How does an antibody grip a surface where charged arginines sit among greasy leucines and valines, and helices give way to loops? Covering nonpolar atoms is favorable, but each polar group that loses its water needs a new partner. That is the problem posed by our target, a bacterial pyridoxal-phosphate dependent enzyme, or possibly one domain of it.

Target sequence: MSPTTEVVCIQPSGAPALALSWRARSVVTTDRTDTIADGVAGRFPIAVVLQDLLAVADQVPLVEEASIKAGMRLLHRHAGLVVEPSAALGIAAILEDPSRYRGKRVVAVICGSNVLPDAFSAWIKD

Starting antibody Fv: VH: QVQLKESGPGILQPSQTLSLTCSFSGFSLSTDDVVISWIRQPSGKGLEWLAHIFSEDIKFYNPSLKSRLKISKDTSNNQVFLKITSVDTADTATYYCVQLPRDYWGQGTSVTVSS VL: DIVLTQSPGSLAVSLGQRATISCRASESLNELQKLGFHWYQQKPGQPPKLLIYRVSKRASGIPDRFSGSGSRTDFTLTINPVEADDVATYYCQQQYGNRMTFGAGTKLEIK

Computed backbone of the complex, before any changes:
């Protein structure tokens, strides 16, 4: 990895445990989760995942549900992709704070399309 | 350059409320993914954690002191506050604020609760 | 809460010798709990400084004469060789489940 490349790992605010654990350098738990990004929704981190995150991540921001849905709409409208909510986290982060990324070369990993058509349509409707 | 600086009253009387301020520079609660913690150290003794506050206003307290502690923040002025109600001589200590994950510590502020 | 018991309370070591500081946890630490196990150095008149994190990883700028090890209930900070600059109090710390606890400290002095 290039010494000037920043690694940003995005988590939903409705399931913040991994992001908070990264900041505290220890396990932080929460009582519940509330997000459509169920592929990353946990009340506490998995040890290997937190260990890897502590080794590689430079930032671990939290994003809101509305931004996840907006990211899914953007990927569908402009790239023709139907993605599960967790795949839209990177786009959601850019939407919430575009000034953080302005003037930079950004790679957003779009992973995961395991989503039912009715659920997808309901989430992006607005 | 990251800096944190604690300030407080220096001396209080028992039963008063201790109010502490952590003022910082070199990072922002609005743009950085951090936690601010309060830790105290009585003279010649060990360290005791008091509270955490995250950028998203999520808060955790030491359970043995929870009923007496309130942590809050002022994001626009780069400040975090800690209040300890109903102080007694056991609250005499140096109080530190700490930024995690980078482990930046303030120099501490001495607080004495005189009998 | 996990109670951390440090031994010894104070230690006098000659320059160039090995110093060993022990920290015993009140219960066996699992993999998640070990991620929050750290060592701090506090020199007189200064705030604590992170020395070793996650049991055995040296913090930035910490020389390799400092090392950490341990598992389950028994954790060790080793300083080898001891130098004059190492006069300080050393604390183990455990952080898990939205809580942070410290050992009572071990004071290192030069003989």

Every structure and binding outcome here is computed, not measured. Numbering runs sequentially along each chain. H: and L: mark the antibody's heavy and light chains, and unprefixed residues belong to the target.

## Variant 1: Two leucines

Problem: The starting design has no reliably predicted placement on the target. What do H:E56->L and H:I58->L in CDR-H2 do?

Solution: The variant underperforms in silico, so the start stays. Neither design docks convincingly, leaving no contacts to explain the difference.

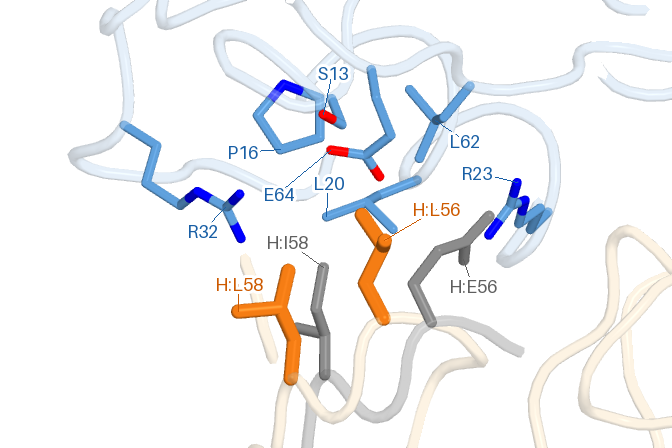
H:E56->L and H:I58->L near P16, L20, R23 and L62, with old side chains gray, new ones orange and target residues blue. Here and below, any dashes link polar atoms that lie close in one sampled model; only those that persist from model to model count as bonds in the text.

## Variant 2: Moving an amide

Problem: What follows from L:Q95->A and L:G97->N in CDR-L3?

Solution: Computed binding goes up, and both changes carry forward. A defined pose appears, with L:N97 hydrogen bonding to T29 and pairing backbone to backbone with V27, while L:A95 grazes S26. Either change, or both, could be responsible.

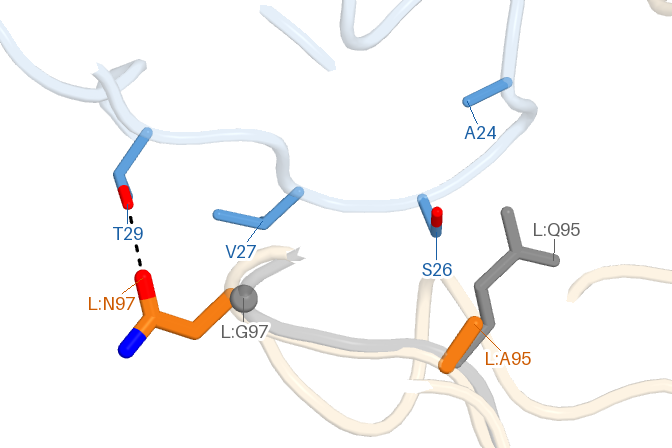
L:G97->N and L:Q95->A beside S26, V27 and T29.

## Variant 3: Glycine in, glycine out

Problem: How does H:F60->G in CDR-H2 fare with L:G36->Q in CDR-L1?

Solution: Predicted affinity decreases, and the pair is dropped. L:Q36 reaches R25 through V27 and bonds to the S26 backbone. However, H:F60's contact with V28 disappears, as do hydrogen bonds from L:H38 to R25 and L:N97 to T29. The losses apparently outweigh the gains.

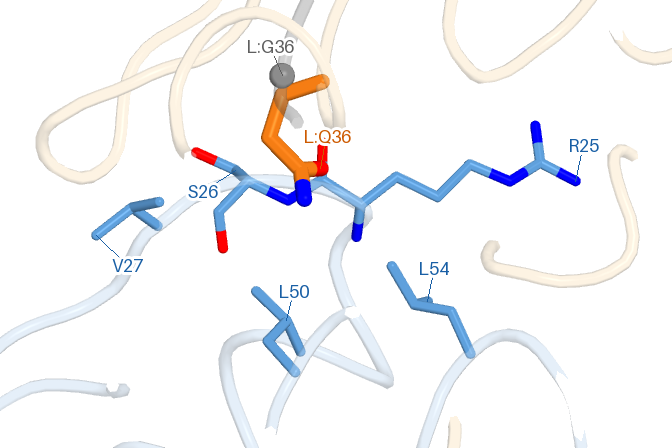
L:G36->Q beside R25, S26 and V27.

## Variant 4: Relocating a tyrosine

Problem: What about H:I58->Y in CDR-H2 with the framework change L:Y53->R?

Solution: The modelled interaction gets stronger, making this the best design so far. H:Y58 rests on P16 and L20, as isoleucine did, and L:R53 only brushes R25, as tyrosine did. These unchanged contacts do not explain the gain.

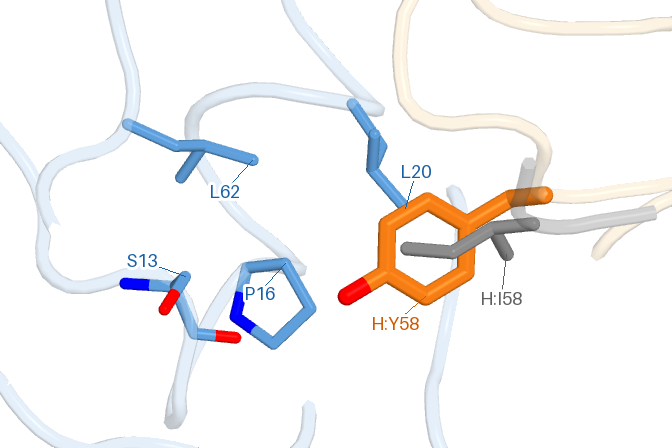
H:I58->Y beside S13, P16 and L20.

## Variant 5: Proline and glutamate

Problem: Where do H:F54->P in CDR-H2 and L:M100->E in CDR-L3 lead?

Solution: Computed binding stays about level, and the pair is not adopted. H:P54 keeps L20 but gives up R23 and V28, while neither residue at L:100 holds a contact. H:D33 trades its R23 salt bridge for a bond to the V60 backbone, so gains and losses may cancel.

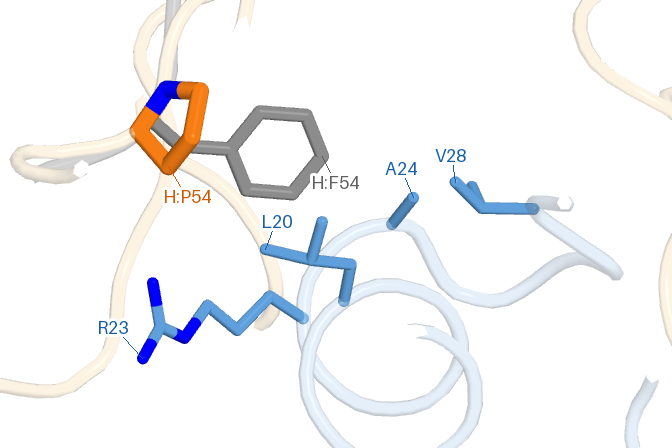
H:F54->P among L20, R23, A24 and V28.

## Variant 6: Resizing side chains

Problem: What happens with H:V35->A in CDR-H1, L:L35->W in CDR-L1 and L:Y96->R in CDR-L3?

Solution: The trio is predicted to be harmful and is discarded. Tryptophan spreads onto S21 and R25 through V27, but H:A35 loses R23 and L:R96 hardly reaches V27. L:N97 also loses its bonds to V27 and T29, suggesting that broader coverage cannot replace well-placed contacts.

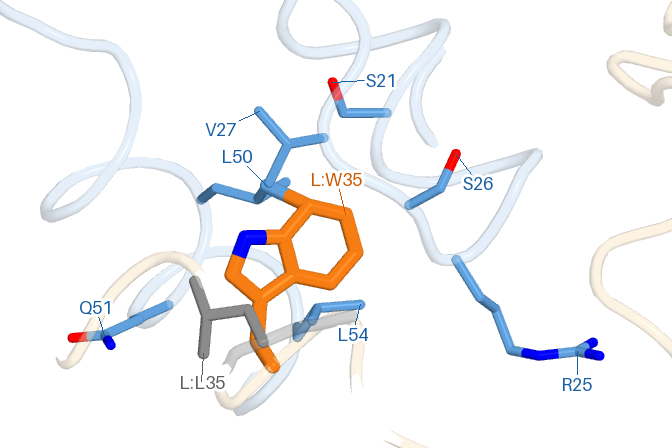
L:L35->W amid S21, R25, V27, L50 and L54.

## Variant 7: Neighbors in CDR-L3

Problem: How does the design respond to L:Y96->I, L:N97->L and L:N98->D?

Solution: The modelled interaction gets weaker, so none is kept. L:I96 still meets V27, and L:L97 retains the backbone bond there. Both asparagines' bonds to T29 vanish, however, along with L:N98's contact with V28. Leucine's side chain cannot hydrogen bond and aspartate's normally cannot donate, which plausibly contributes.

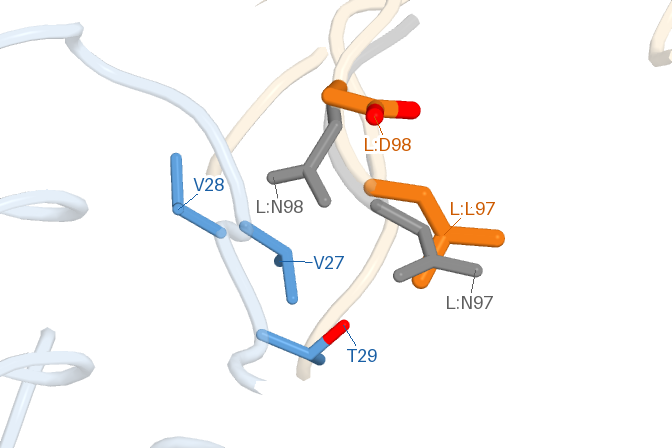
L:N97->L and L:N98->D alongside V27, V28 and T29.

## Variant 8: Adding a serine

Problem: What if H:F54->P and L:M100->E return with L:G36->S in CDR-L1?

Solution: Predicted affinity increases, and all three join the best design so far. Only serine distinguishes this from variant 5, so it earns the credit in this background. It sits against S26, which glycine merely skimmed. H:P54 still meets L20, L:E100 grazes S26, and H:D33 now gains V60 without surrendering R23. Serine may fit where glutamine disturbed its neighbors, although variant 3 also removed H:F60.

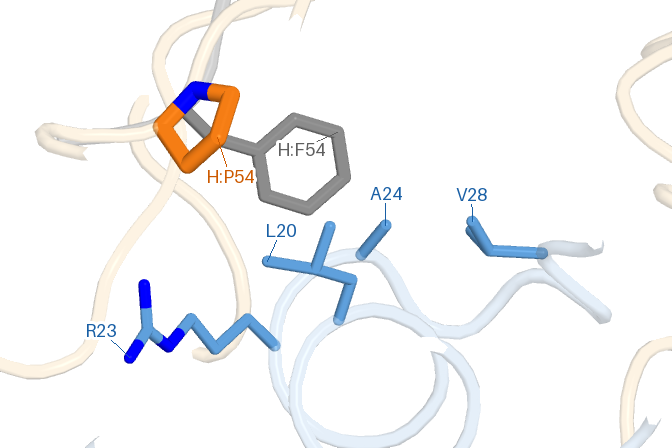
H:F54->P with L20, R23, A24 and V28.

## Variant 9: Bulk and charge

Problem: What do you expect from H:P54->W with H:L100->E in CDR-H3?

Solution: Computed binding goes down sharply, and both are rejected. No credible pose remains. The old residues lay against L20 and A24 respectively. Phenylalanine was tolerated at H:54, but tryptophan may be too large, or glutamate may bury a charge against nonpolar A24.

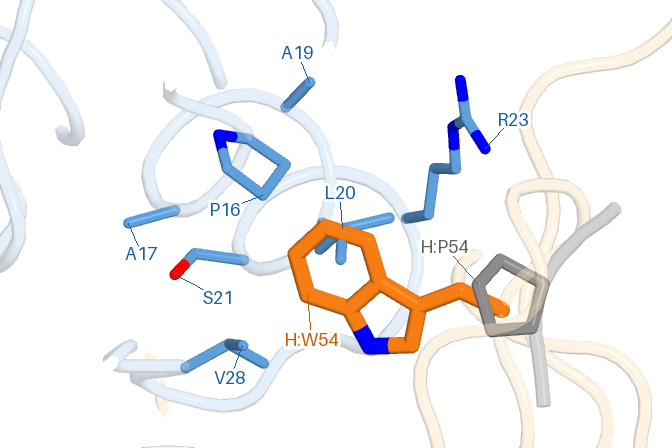
H:P54->W laid onto the earlier design's pose, near L20, R23 and V28.

## Variant 10: One carbon longer

Problem: H:D33->E in CDR-H1 and L:N98->Q preserve their functional groups. What does the extra length do?

Solution: This variant underperforms in silico and is set aside. H:E33 keeps the R100 salt bridge but loses the one to R23 and the bond to V60. Of asparagine's bonds to V27 and T29, L:Q98 retains only that to the T29 backbone. Reach seems to matter alongside chemistry.

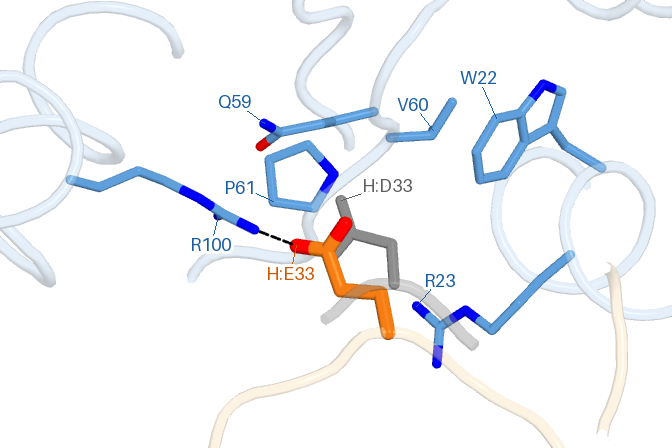
H:D33->E among R23, V60, P61 and R100.

## Variant 11: Backbone freedom

Problem: How do L:A95->P and L:N97->G play out in CDR-L3?

Solution: Predicted affinity decreases, so neither stays. Proline, which has no backbone NH, still touches S26 but loses alanine's backbone bonds to S26 and V27. Glycine keeps its V27 bond but lacks a side chain for T29. Neighboring L:N98 also loses its backbone pairing with V27.

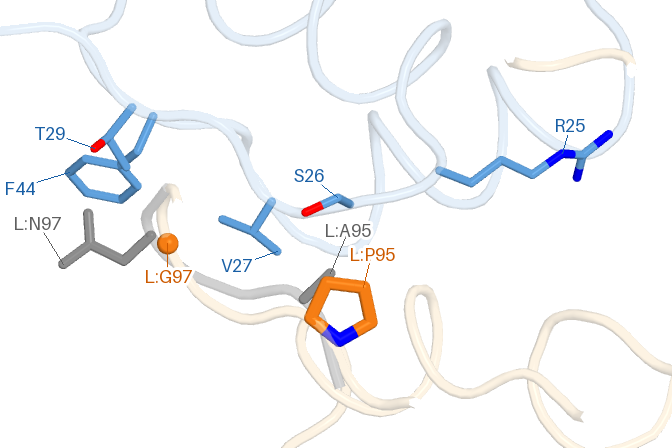
L:A95->P and L:N97->G near S26, V27 and T29.

## Variant 12: Across the heavy loops

Problem: What comes of H:D33->Y, H:P54->V and, in CDR-H3, H:D103->E?

Solution: The set is predicted to be very harmful and is dropped. The antibody has no dependable placement. Tyrosine cannot replace H:D33's salt bridges to R23 and R100, and glutamate may misalign H:D103's bridge to R25. Valine's effect near L20 cannot be separated out.

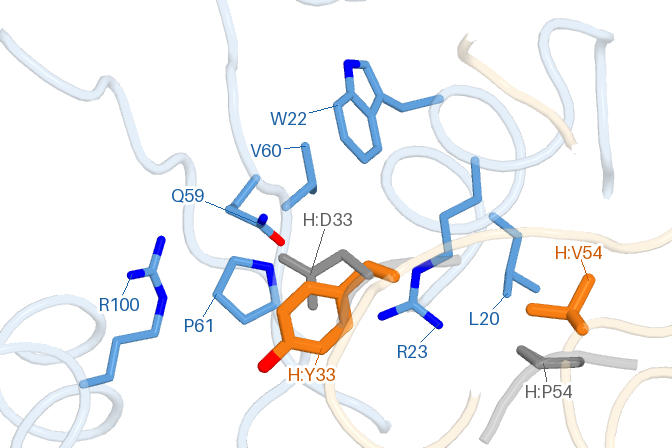
H:D33->Y and H:P54->V with L20, R23, V60 and R100.

## Variant 13: Valine and aromatics

Problem: Suppose we make H:E56->V, H:D103->Y and L:N97->W. What then?

Solution: The modelled interaction gets much weaker, and nothing carries forward. The original residues formed salt bridges with R23 and R25 and a hydrogen bond with T29, respectively. Lost polar pairing is a likely cause, though there is no trustworthy pose to inspect.

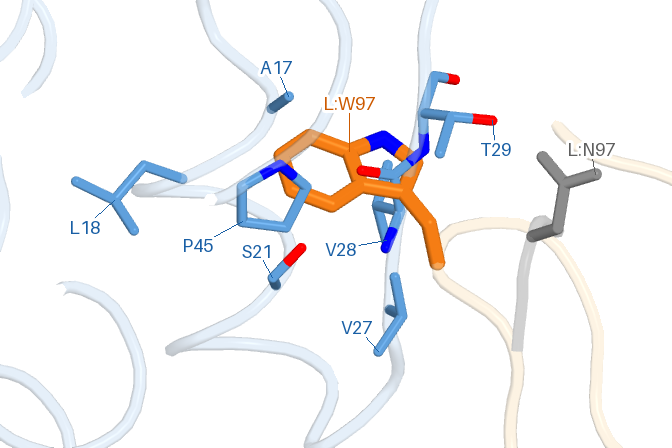
L:N97->W laid onto the earlier design's pose, near V27, V28 and T29.

## Variant 14: Reshaping nonpolar residues

Problem: What is the effect of H:P101->G in CDR-H3 with L:L32->I and L:L35->V in CDR-L1?

Solution: Computed binding goes down steeply, so the changes are discarded. Docking becomes uncertain. H:P101 had nestled against W22 and R23, while the leucines together covered V27, A47, L50 and Q51. Glycine may loosen its loop, and branching nearer the backbone may spoil the leucines' fit.

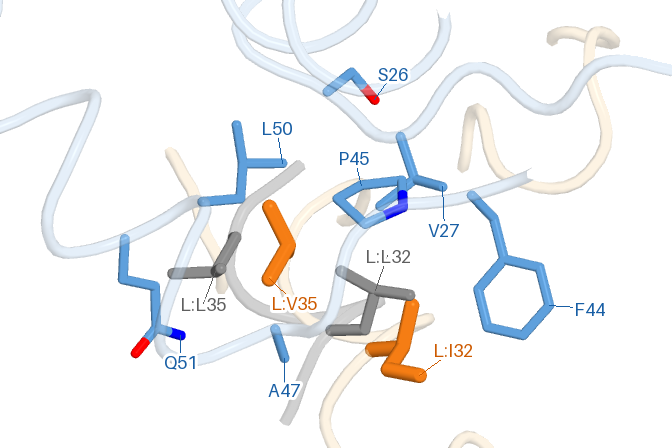
L:L32->I and L:L35->V near V27, A47, L50 and Q51.

## Variant 15: One smaller, one larger

Problem: How does H:V34->G in CDR-H1 combine with L:Y96->W?

Solution: The pair underperforms badly in silico and is not kept. Locally little differs: valine only skimmed R23, and tryptophan still meets V27. Elsewhere, H:E56 loses its R23 salt bridge and L62 contact, and H:D33 leaves P61. The damage may be indirect, perhaps through altered loop shape.

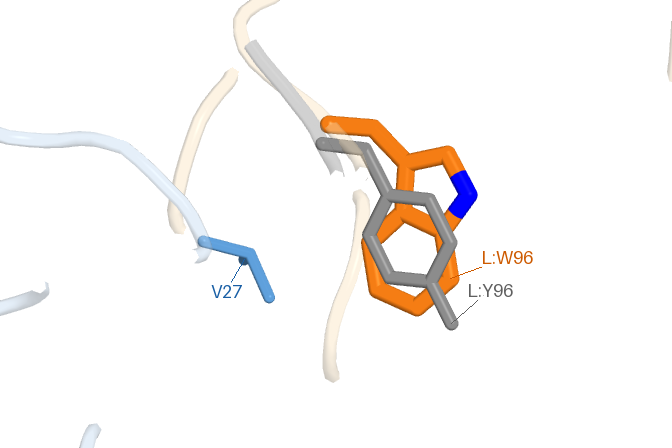
L:Y96->W beside V27.

## Variant 16: Aliphatic replacements

Problem: What results from H:D33->I, H:Y58->I and H:P101->A?

Solution: Predicted affinity decreases greatly, and the best design so far stands. No convincing pose emerges. The changes remove the charge facing R23 and R100, the tyrosine that by now bonds to the S13 backbone, and the proline ring against W22. Any of these could contribute.

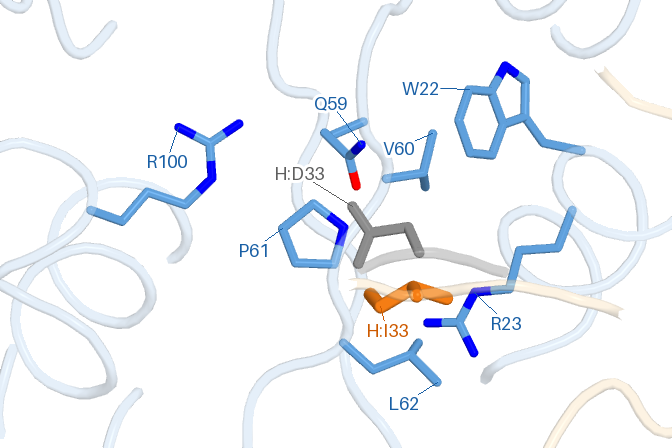
H:D33->I amid R23, V60, P61 and R100.

## What the target wants

The overall best is variant 8, carrying H:F54->P, H:I58->Y, L:G36->S, L:Y53->R, L:Q95->A, L:G97->N and L:M100->E. It far outperforms the start in silico, with a moderately confident predicted interface.

Final sequence: VH: QVQLKESGPGILQPSQTLSLTCSFSGFSLSTDDVVISWIRQPSGKGLEWLAHIPSEDYKFYNPSLKSRLKISKDTSNNQVFLKITSVDTADTATYYCVQLPRDYWGQGTSVTVSS VL: DIVLTQSPGSLAVSLGQRATISCRASESLNELQKLSFHWYQQKPGQPPKLLIRRVSKRASGIPDRFSGSGSRTDFTLTINPVEADDVATYYCQQAYNNRETFGAGTKLEIK

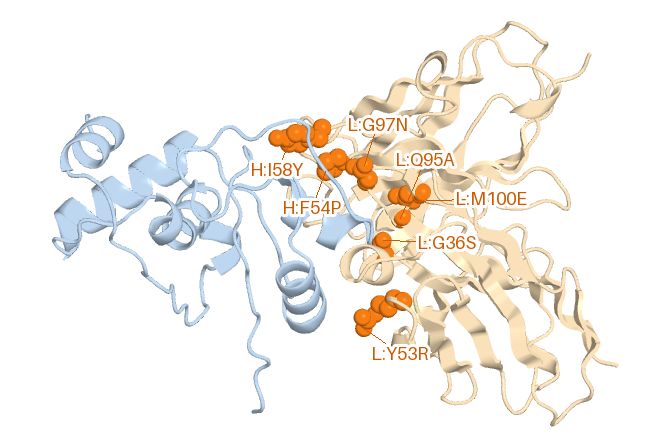
The whole final complex, with the target pale blue, the binder pale orange and side chains that differ from the start as orange spheres.

The predictions favor acids of suitable reach opposite the target's arginines: H:D33 for R23 and R100, H:E56 for R23, and H:D103 for R25. Along the loop from S26 to T29, they favor compact residues, with L:S36 against S26, L:A95 offering its backbone, and L:N97 and L:N98 hydrogen bonding to V27 and T29.

Around these polar anchors, the models favor fitted nonpolar contacts. H:P54, H:Y58 and H:F60 gather around L20, H:L100 and H:P101 cover W22 through A24, and L:L32 and L:L35 meet the helix bearing A47.

They disfavor replacing the acids with hydrophobic residues, lengthening the polar anchors, placing charge against A24, and introducing glycine at H:34, H:60 or H:101 or proline at L:95. Because these changes came in groups, the evidence supports the overall pattern more firmly than any single position.